# A nanobody against a HicB family antitoxin

The target is a type II toxin-antitoxin system HicB family antitoxin from a Chloroflexota bacterium.

Target sequence: MKRSLDDYLSLRYEFHVIPDPDGLPAYVVLFPDLPGCLTQVERLDEVIPMAEDVRRLWLETAYEQGLEIPLPGSQAAAQLAST

Starting nanobody, numbered sequentially along the chain: EVQLVESGGGLVQAGGSLGLSCSASGLTLGNRLTGWYRQAPGKQREFVARIDFFGTANYADTVKGRFTISRDNAKNTVYLQMNSLKPEDTAVYYCSSFDSSLDRYWGQGTLVTVSS

Folding the sequences together gives this model.
């Protein structure tokens, strides 16, 4: 069965916040189950608003393009199984 | 092999304008976070501007209203238009992008000199 965009938008995707890999004063915000869904912010208080924005825009864009959208936990579970 | 190449640097007088380009090979910029950074002699490399997957731009406070980042997906190129340049903008400007594995890539840089 095919899920609607609203179904995907209601799912709870985990996200990770990691420091800039080159030591710049910034944070990378990424969604492990949504390939390429990442951004960078300079302040910690920007993390939550930006995470919400990039998740929504990623899902909307992938849905409009007809791309396969992974479910929450699917990429993390697959990564653990491959180890 | 991923390669980012900056171009467009040069000497310009204060109050002038300059456009920088960052062309990529081995990496598609249209679906990635790409940014401009700069480093003046004796200083730490600092954030200037970034453009994300969606085309949303963010700027350092020191350049807001003067600099504009943009992307041309057909040319796989990101641009930095710099207006109202000041001597304090003198630096080597670097392009940077992440791949899907969080590997960070840097270009070799392009020198911008703003004379008073």
């Amino acid at each position: 069965m095919k899920r609607s965009l609203d179904d995907y938008l209601s799912l709870r995707y985990e996200f990770h916040v990691i420091p800039d890999p080159d030591g710049l004063p910034a944070y990378v915000v990424l969604f492990p189950d949504l390939p390429g869904c990442l951004t960078q912010v300079e302040r910690l208080d920007e993390v939550i608003p930006m995470a919400e924005d990039v998740r929504r825009l990623w899902l909307e864009t992938a849905y409009e393009q007809g791309l396969e959208i992974p479910l929450p936990g699917s990429q993390a579970a697959a990564q653990l199984a491959s180890t | 092999e991923v390669q980012l190449v900056e171009s467009g640097g040069g000497l310009v007088q204060a109050g002038g304008s300059l456009g920088l380009s960052c062309s990529a090979s081995g990496l598609t910029l249209g679906n990635r976070l790409t940014g401009w950074y700069r480093q003046a002699p004796g200083k730490q490399r600092e954030f200037v501007a970034r453009i994300d997957f969606f085309g949303t731009a963010n700027y350092a406070d020191t350049v807001k209203g003067r600099f504009t980042i943009s992307r041309d997906n057909a040319k796989n190129t990101v641009y930095l238009q710099m207006n109202s340049l000041k001597p304090e903008d003198t630096a080597v400007y670097y392009c940077s992008s992440f791949d899907s594995s969080l590997d960070r890539y840097w270009g070799q840089g392009t020198l911008v000199t703003v004379s008073s």

All structures and effects on binding below are a model's plausible estimates, not measurements.

## CDR3 and the base of CDR2

Step 1. Judged against the starting design, Leu102 to Val with Arg104 to Lys, both in CDR3, confers no change in predicted binding. The binder adopts a different pose. Leu102 rests on the target's Leu30, whereas the shorter Val only grazes Ile18. Lys keeps the salt bridge that Arg104 makes to the target's Asp22 but loses Asp20 and Pro21. The contacts do not explain why these losses are tolerated, and neither mutation is kept.

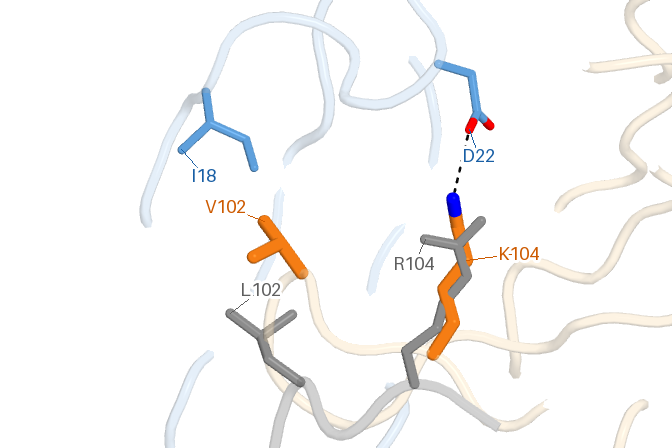
Arg104 to Lys and Leu102 to Val near the target's Ile18 and Asp22, with the old binder laid onto the new pose; old side chains are gray, new ones orange and target residues blue. Each close-up shows one of several predicted models, with close polar atoms joined by dashes; the text counts only contacts that most of the models share.

Step 2. Entry for Arg50 to Gln in CDR2; relative to the starting design, predicted binding persists unchanged. Gln gives up the salt bridge to the target's Glu42, keeps the packing and backbone hydrogen bond at Gln40, and adds a hydrogen bond to Thr39. One polar contact may compensate for another. Arg50 stays.

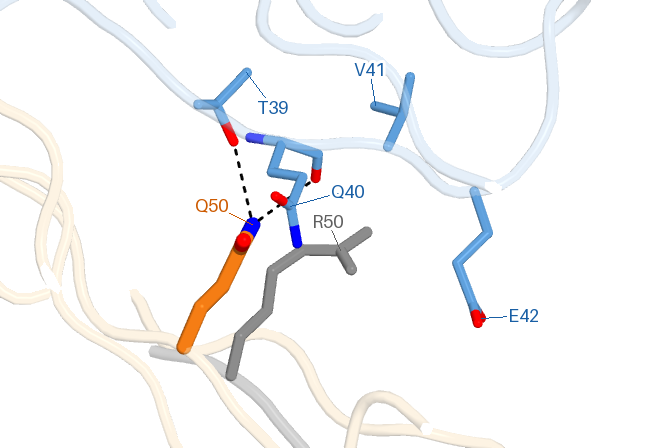
Arg50 to Gln beside the target's Thr39, Gln40, Val41 and Glu42.

## CDR1 and its partners along the target's strand

Step 3. Introduced into the binder, Leu33 to Glu in CDR1 with Phe53 to Thr in CDR2 gives a predicted affinity that is compromised. Originally Leu33 lies against the target's Thr39 and Gln40, and Phe53 brushes Gly36. The variant has no reliable pose from which to read new contacts. Burying a charge against this strand could be costly, but the mutations are not separated. Both are dropped.

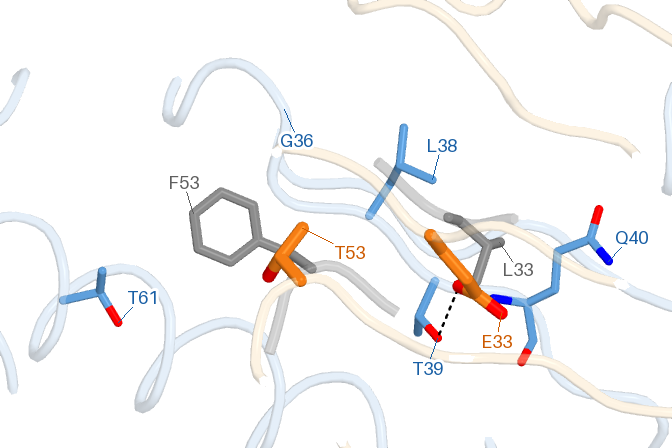
Leu33 to Glu and Phe53 to Thr, with the target's Gly36, Leu38, Thr39, Gln40 and Thr61.

Step 4. Judged against the starting design, Leu33 to Lys with Asp52 to Ile in CDR2 confers greatly diminished predicted binding. Asp52 has no stable contact to lose, and again the binder cannot be placed with confidence. Charges of either sign at position 33 now accompany a decline, suggesting a preference for a nonpolar residue, although Ile52 may share the blame. The pair is discarded.

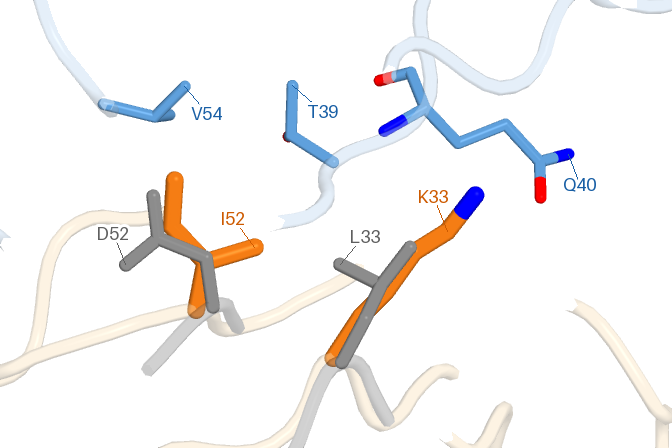
Leu33 to Lys and Asp52 to Ile, laid onto the earlier pose, with the target's Thr39, Gln40 and Val54.

Step 5. Entry for Asn31 to Thr in CDR1 with Leu102 to Thr; relative to the starting design, predicted binding holds level. In a different pose, Thr31 skims the target's Gly36, Cys37, Trp58 and Thr61, where Asn has no lasting contact. Thr102 loses Leu30 and finds no replacement. As in step 1, that contact appears dispensable when the binder repositions. Neither mutation is retained.

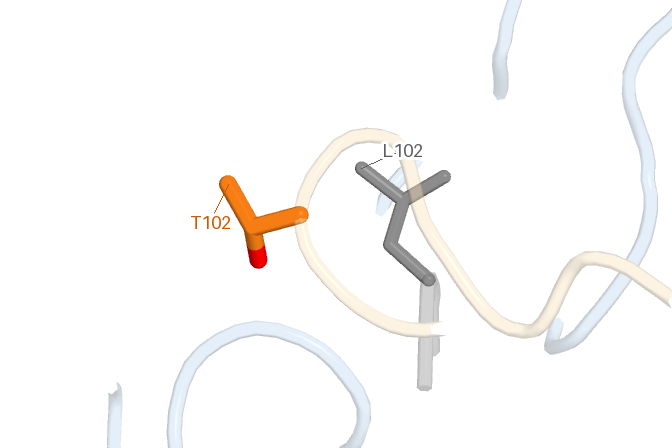
Leu102 to Thr, with the old binder laid onto the new pose and no target residue close enough to draw.

Step 6. Introduced alone, Leu33 to Phe gives a predicted affinity that is conserved. The ring sits on the target's Leu38 and Thr39 instead of Thr39 and Gln40, and the pose shifts. The binder's Tyr37 gains a hydrogen bond to Asp22, its Phe47 moves from Glu42 to Leu24, and its Arg50 loses Gln40. This even exchange fits the idea that position 33 accepts nonpolar bulk. Leu33 remains.

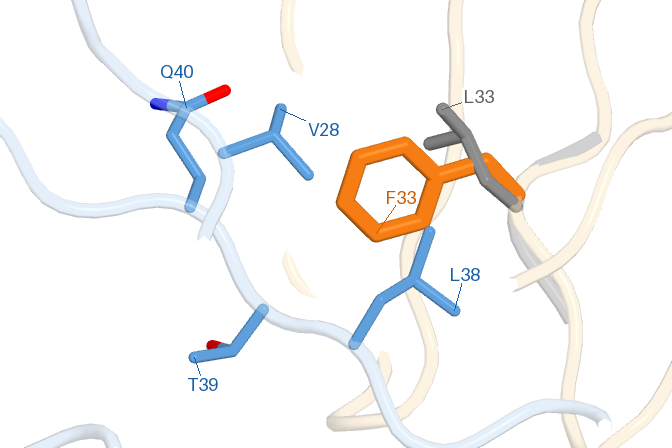
Leu33 to Phe by the target's Val28, Leu38, Thr39 and Gln40, with the old binder laid onto the new pose.

## The target's helix and the loop around Gly36

Step 7. Judged against the starting design, Phe54 to Trp with Asn58 to Ser, both in CDR2, confers no change in predicted binding. Phe54 lies on the target's Leu57 and Trp58; in a shifted pose, the larger ring covers Met50, Asp53, Val54 and Leu57. Ser58 trades a faint touch on Met50 for a hydrogen bond to Gln40. The helix seems to accommodate either aromatic, and the starting design stands.

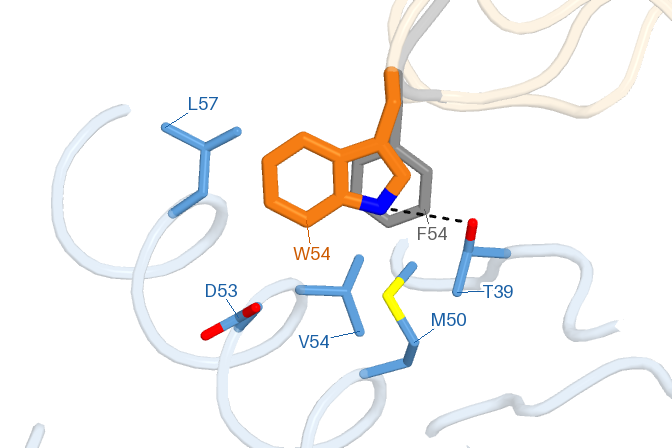
Phe54 to Trp with the target's Thr39, Met50, Asp53, Val54 and Leu57, the old binder laid onto the new pose.

Step 8. Entry for Ser100 to Gln in CDR3; relative to the starting design, predicted binding improves. Ser makes no persistent contact. Gln reaches the target's Leu30 and hydrogen-bonds to the backbone of Phe31 and Gly36. Its length and terminal amide probably let it satisfy loop backbone groups beyond the reach of Ser. This single mutation gives the best design so far.

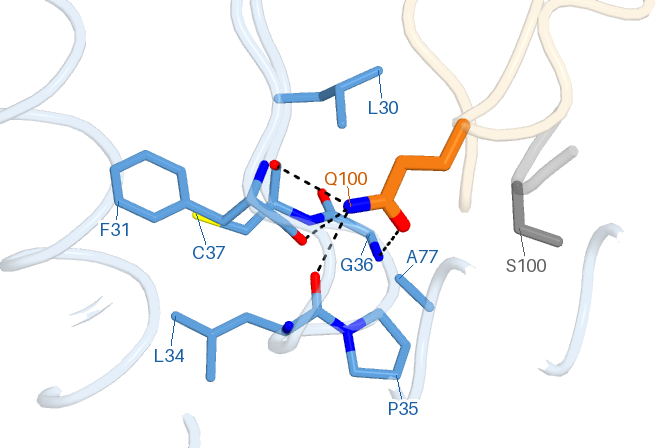
Ser100 to Gln among the target's Leu30, Phe31, Leu34, Pro35, Gly36, Cys37 and Ala77.

Step 9. Introduced into the Gln100 design, Asp52 to Thr with Thr56 to Leu, both in CDR2, gives a predicted affinity that is greatly improved. The old residues only skirt the target. Now Thr52 packs against the target's Val54, and Leu56 spans Asp53, Val54 and Leu57. The binder's Asn58 also settles on Met50, while its Trp106 loses packing on Asp22. Removing a charge and adding hydrocarbon plausibly suits this largely nonpolar helix face, though neither mutation can be credited alone. Both are carried forward.

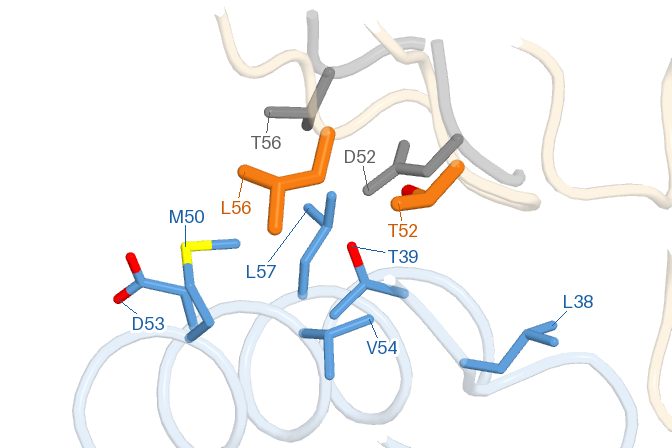
Thr56 to Leu and Asp52 to Thr against the target's Leu38, Thr39, Met50, Asp53, Val54 and Leu57.

## CDR2 position 56 and the tip of CDR3

Step 10. Judged against the best design so far, Leu56 to Val with Ser101 to Tyr in CDR3 confers diminished predicted binding. Val retains only a glancing contact with the target's Leu57, and Tyr101 finds no partner where Ser brushes Ala81. The binder's Phe54 gains Val54, but Asn58 leaves Met50 and Gln100 loses a contact it has with Ala77. Val may be too short to cover the helix. Both mutations are dropped.

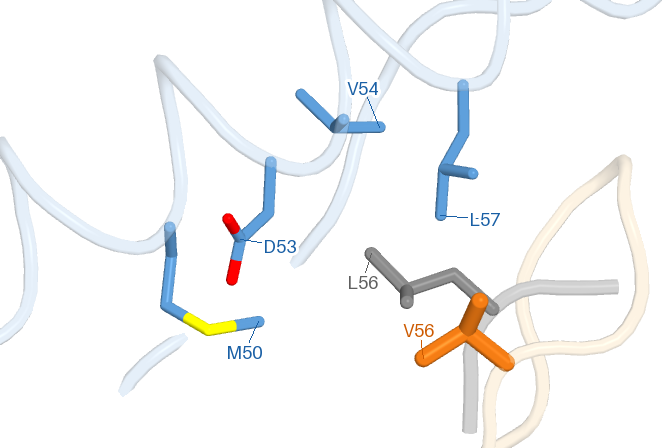
Leu56 to Val facing the target's Met50, Asp53, Val54 and Leu57.

Step 11. Entry for Ser101 to Phe with Leu102 to Ile; relative to the best design so far, predicted binding deteriorates. Leu102 by now rests on the target's Ile18 and Val28, and Ile exchanges Val28 for Pro21. Phe101 makes no stable contact, and Gln100 again loses Ala77. An unpartnered ring may disturb the loop, though Ile102 could also contribute. Neither is kept.

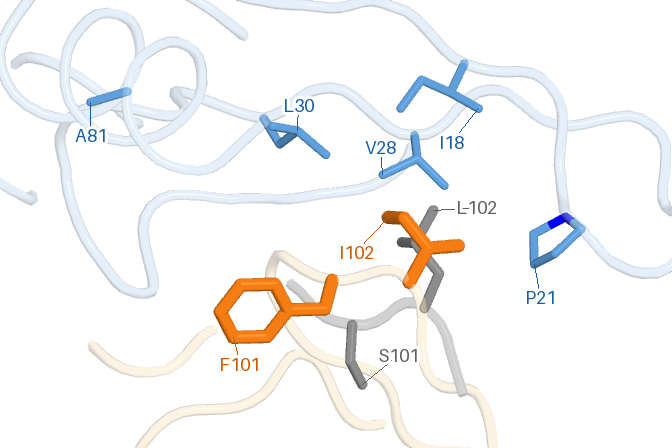
Leu102 to Ile and Ser101 to Phe near the target's Ile18, Pro21, Val28, Leu30 and Ala81.

Step 12. Introduced into the best design so far, Gln100 to Ile with Ser101 to Tyr gives a predicted affinity that is compromised. Here Gln100 hydrogen-bonds to the backbone of the target's Leu34 and Gly36 and lies against Ala77. Neither new residue holds a contact. The Ile side chain cannot form hydrogen bonds, a likely cost, but Tyr101 also features in the decline at step 10. The pair is set aside.

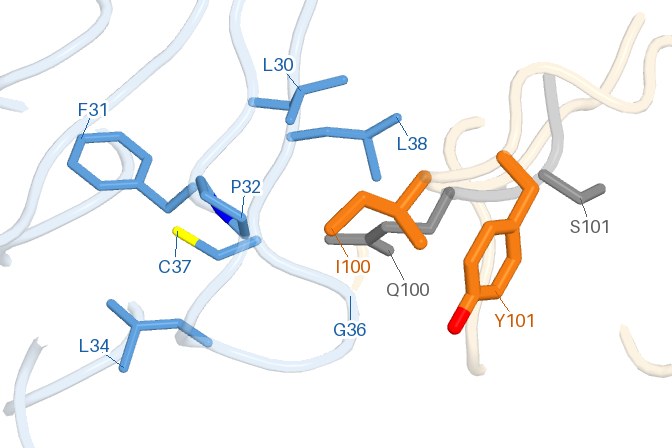
Gln100 to Ile and Ser101 to Tyr by the target's Leu30, Phe31, Leu34, Gly36 and Leu38.

Step 13. Judged against the best design so far, Gly55 to Leu in CDR2 with Gln100 to Val confers diminished predicted binding. Val100 packs on the target's Leu30 and Ala77 but forfeits the backbone hydrogen bonds. Leu55 loses the light touch of Gly on Leu57. The binder's Arg104 gains Pro21, while Leu56 and Asn58 withdraw from Asp53, Val54 and Met50. Lost polar anchoring and a distorted CDR2 turn are both plausible causes. Gly55 and Gln100 stay.

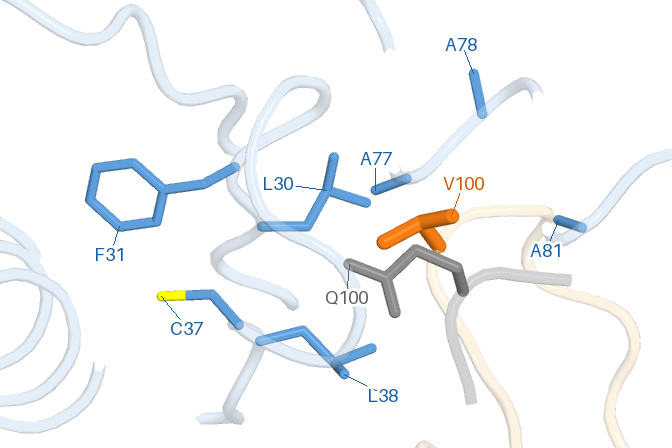
Gln100 to Val with the target's Leu30, Phe31, Cys37, Leu38, Ala77 and Ala81.

## CDR2 at Gly36 and CDR3 at Leu38

Step 14. Entry for Phe53 to Ser with Asp99 to Ser in CDR3; relative to the best design so far, predicted binding improves. Ser53 replaces ring packing on the target's Gly36 with a hydrogen bond to its backbone, which a glycine leaves accessible. Ser99, like Asp, only grazes Leu38. Gln100 gains a backbone hydrogen bond to Cys37 but loses Ala77, and Leu56 loses Leu57. The added hydrogen bonds may explain the gain, as may removing a charge near an acidic target. Both mutations are carried forward.

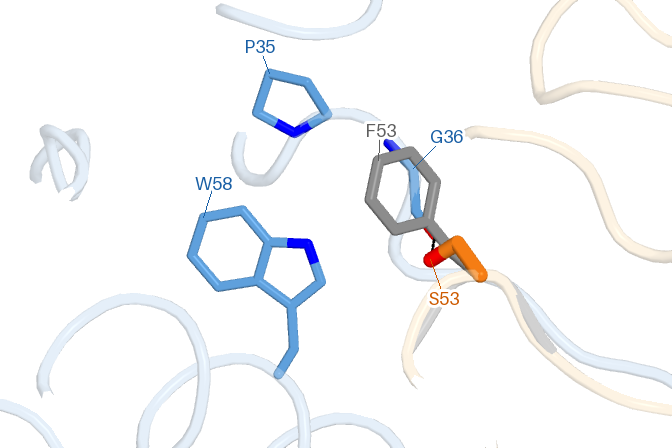
Phe53 to Ser beside the target's Pro35, Gly36 and Trp58.

Step 15. Introduced into this updated design, Ser53 to Thr with Leu56 to Pro gives a predicted affinity that is compromised. Thr keeps the hydrogen bond to the target's Gly36 and packs there too, as does the binder's Asn31. Pro56 covers Val54 and Leu57 instead of Asp53 and Val54. Elsewhere, Phe54 loses Leu57, Asn58 loses Met50 and Leu102 loses Val28. Rigid Pro may reshape CDR2, though Thr53, also present in step 3, cannot be cleared. Both are discarded.

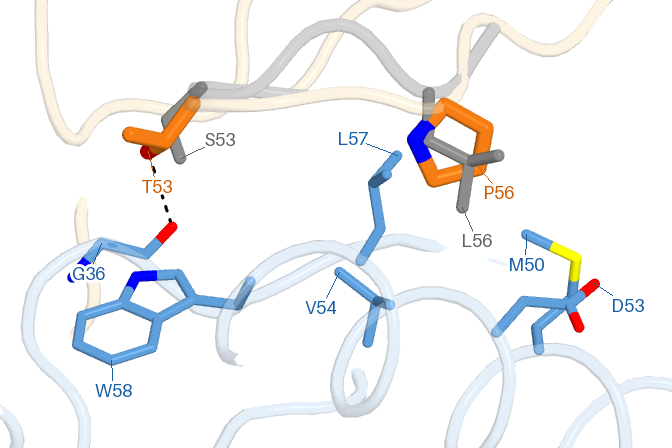
Leu56 to Pro and Ser53 to Thr with the target's Gly36, Met50, Asp53, Val54, Leu57 and Trp58.

Step 16. Judged against the best design so far, Phe98 to Leu with Ser101 to Glu, both in CDR3, confers improved predicted binding. Leu98 occupies the same patch as Phe, on the target's Val28, Leu38 and Gln40, and the binder's Arg104 gains a hydrogen bond to Gln40. Glu101 has no steady partner, where Ser brushes Ala81. A smaller residue at 98 may let neighbours settle, but the contacts explain little of the gain. Both mutations are kept.

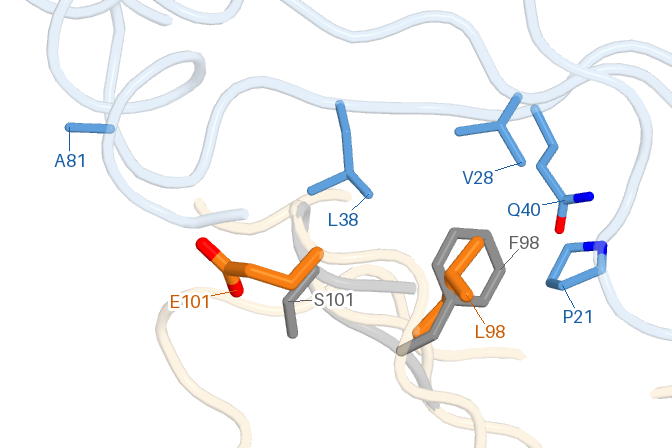
Phe98 to Leu and Ser101 to Glu near the target's Pro21, Val28, Leu38, Gln40 and Ala81.

## What the predictions favor

The best design overall combines steps 8, 9, 14 and 16. It has a confidently modelled interface and is predicted to bind far better than the start.

Final sequence: EVQLVESGGGLVQAGGSLGLSCSASGLTLGNRLTGWYRQAPGKQREFVARITSFGLANYADTVKGRFTISRDNAKNTVYLQMNSLKPEDTAVYYCSSLSQELDRYWGQGTLVTVSS

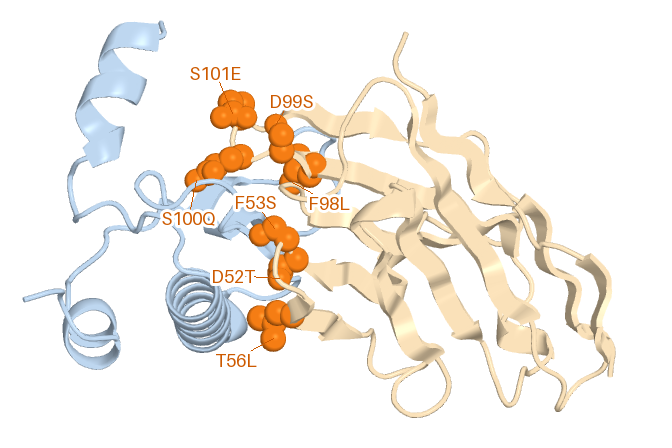
The final complex, with the target pale blue, the binder pale orange and side chains that differ from the start as orange spheres.

On the target's helix from Met50 to Thr61, the predictions favor uncharged, mostly nonpolar cover from the binder's Thr52, Phe54, Leu56 and Asn58. At the loop around Gly36, they favor polar side chains that reach the backbone: Ser53 and especially Gln100, the only gain traced to a single mutation.

The target's strands take nonpolar packing from the binder's Leu33, Leu98 and Leu102, while framework Tyr37 and Trp106 cover the target's Leu24. The binder's Arg50 pairs with Glu42 and its Arg104 with Asp20 and Asp22, although Gln50 and Lys104 are tolerated in the starting design.

The predictions argue against a charge at binder position 33, Leu at 55, Val or Pro at 56, Ile or Val at 100, and aromatics at 101. Each of these warnings comes from paired mutations, so the individual blame remains an inference.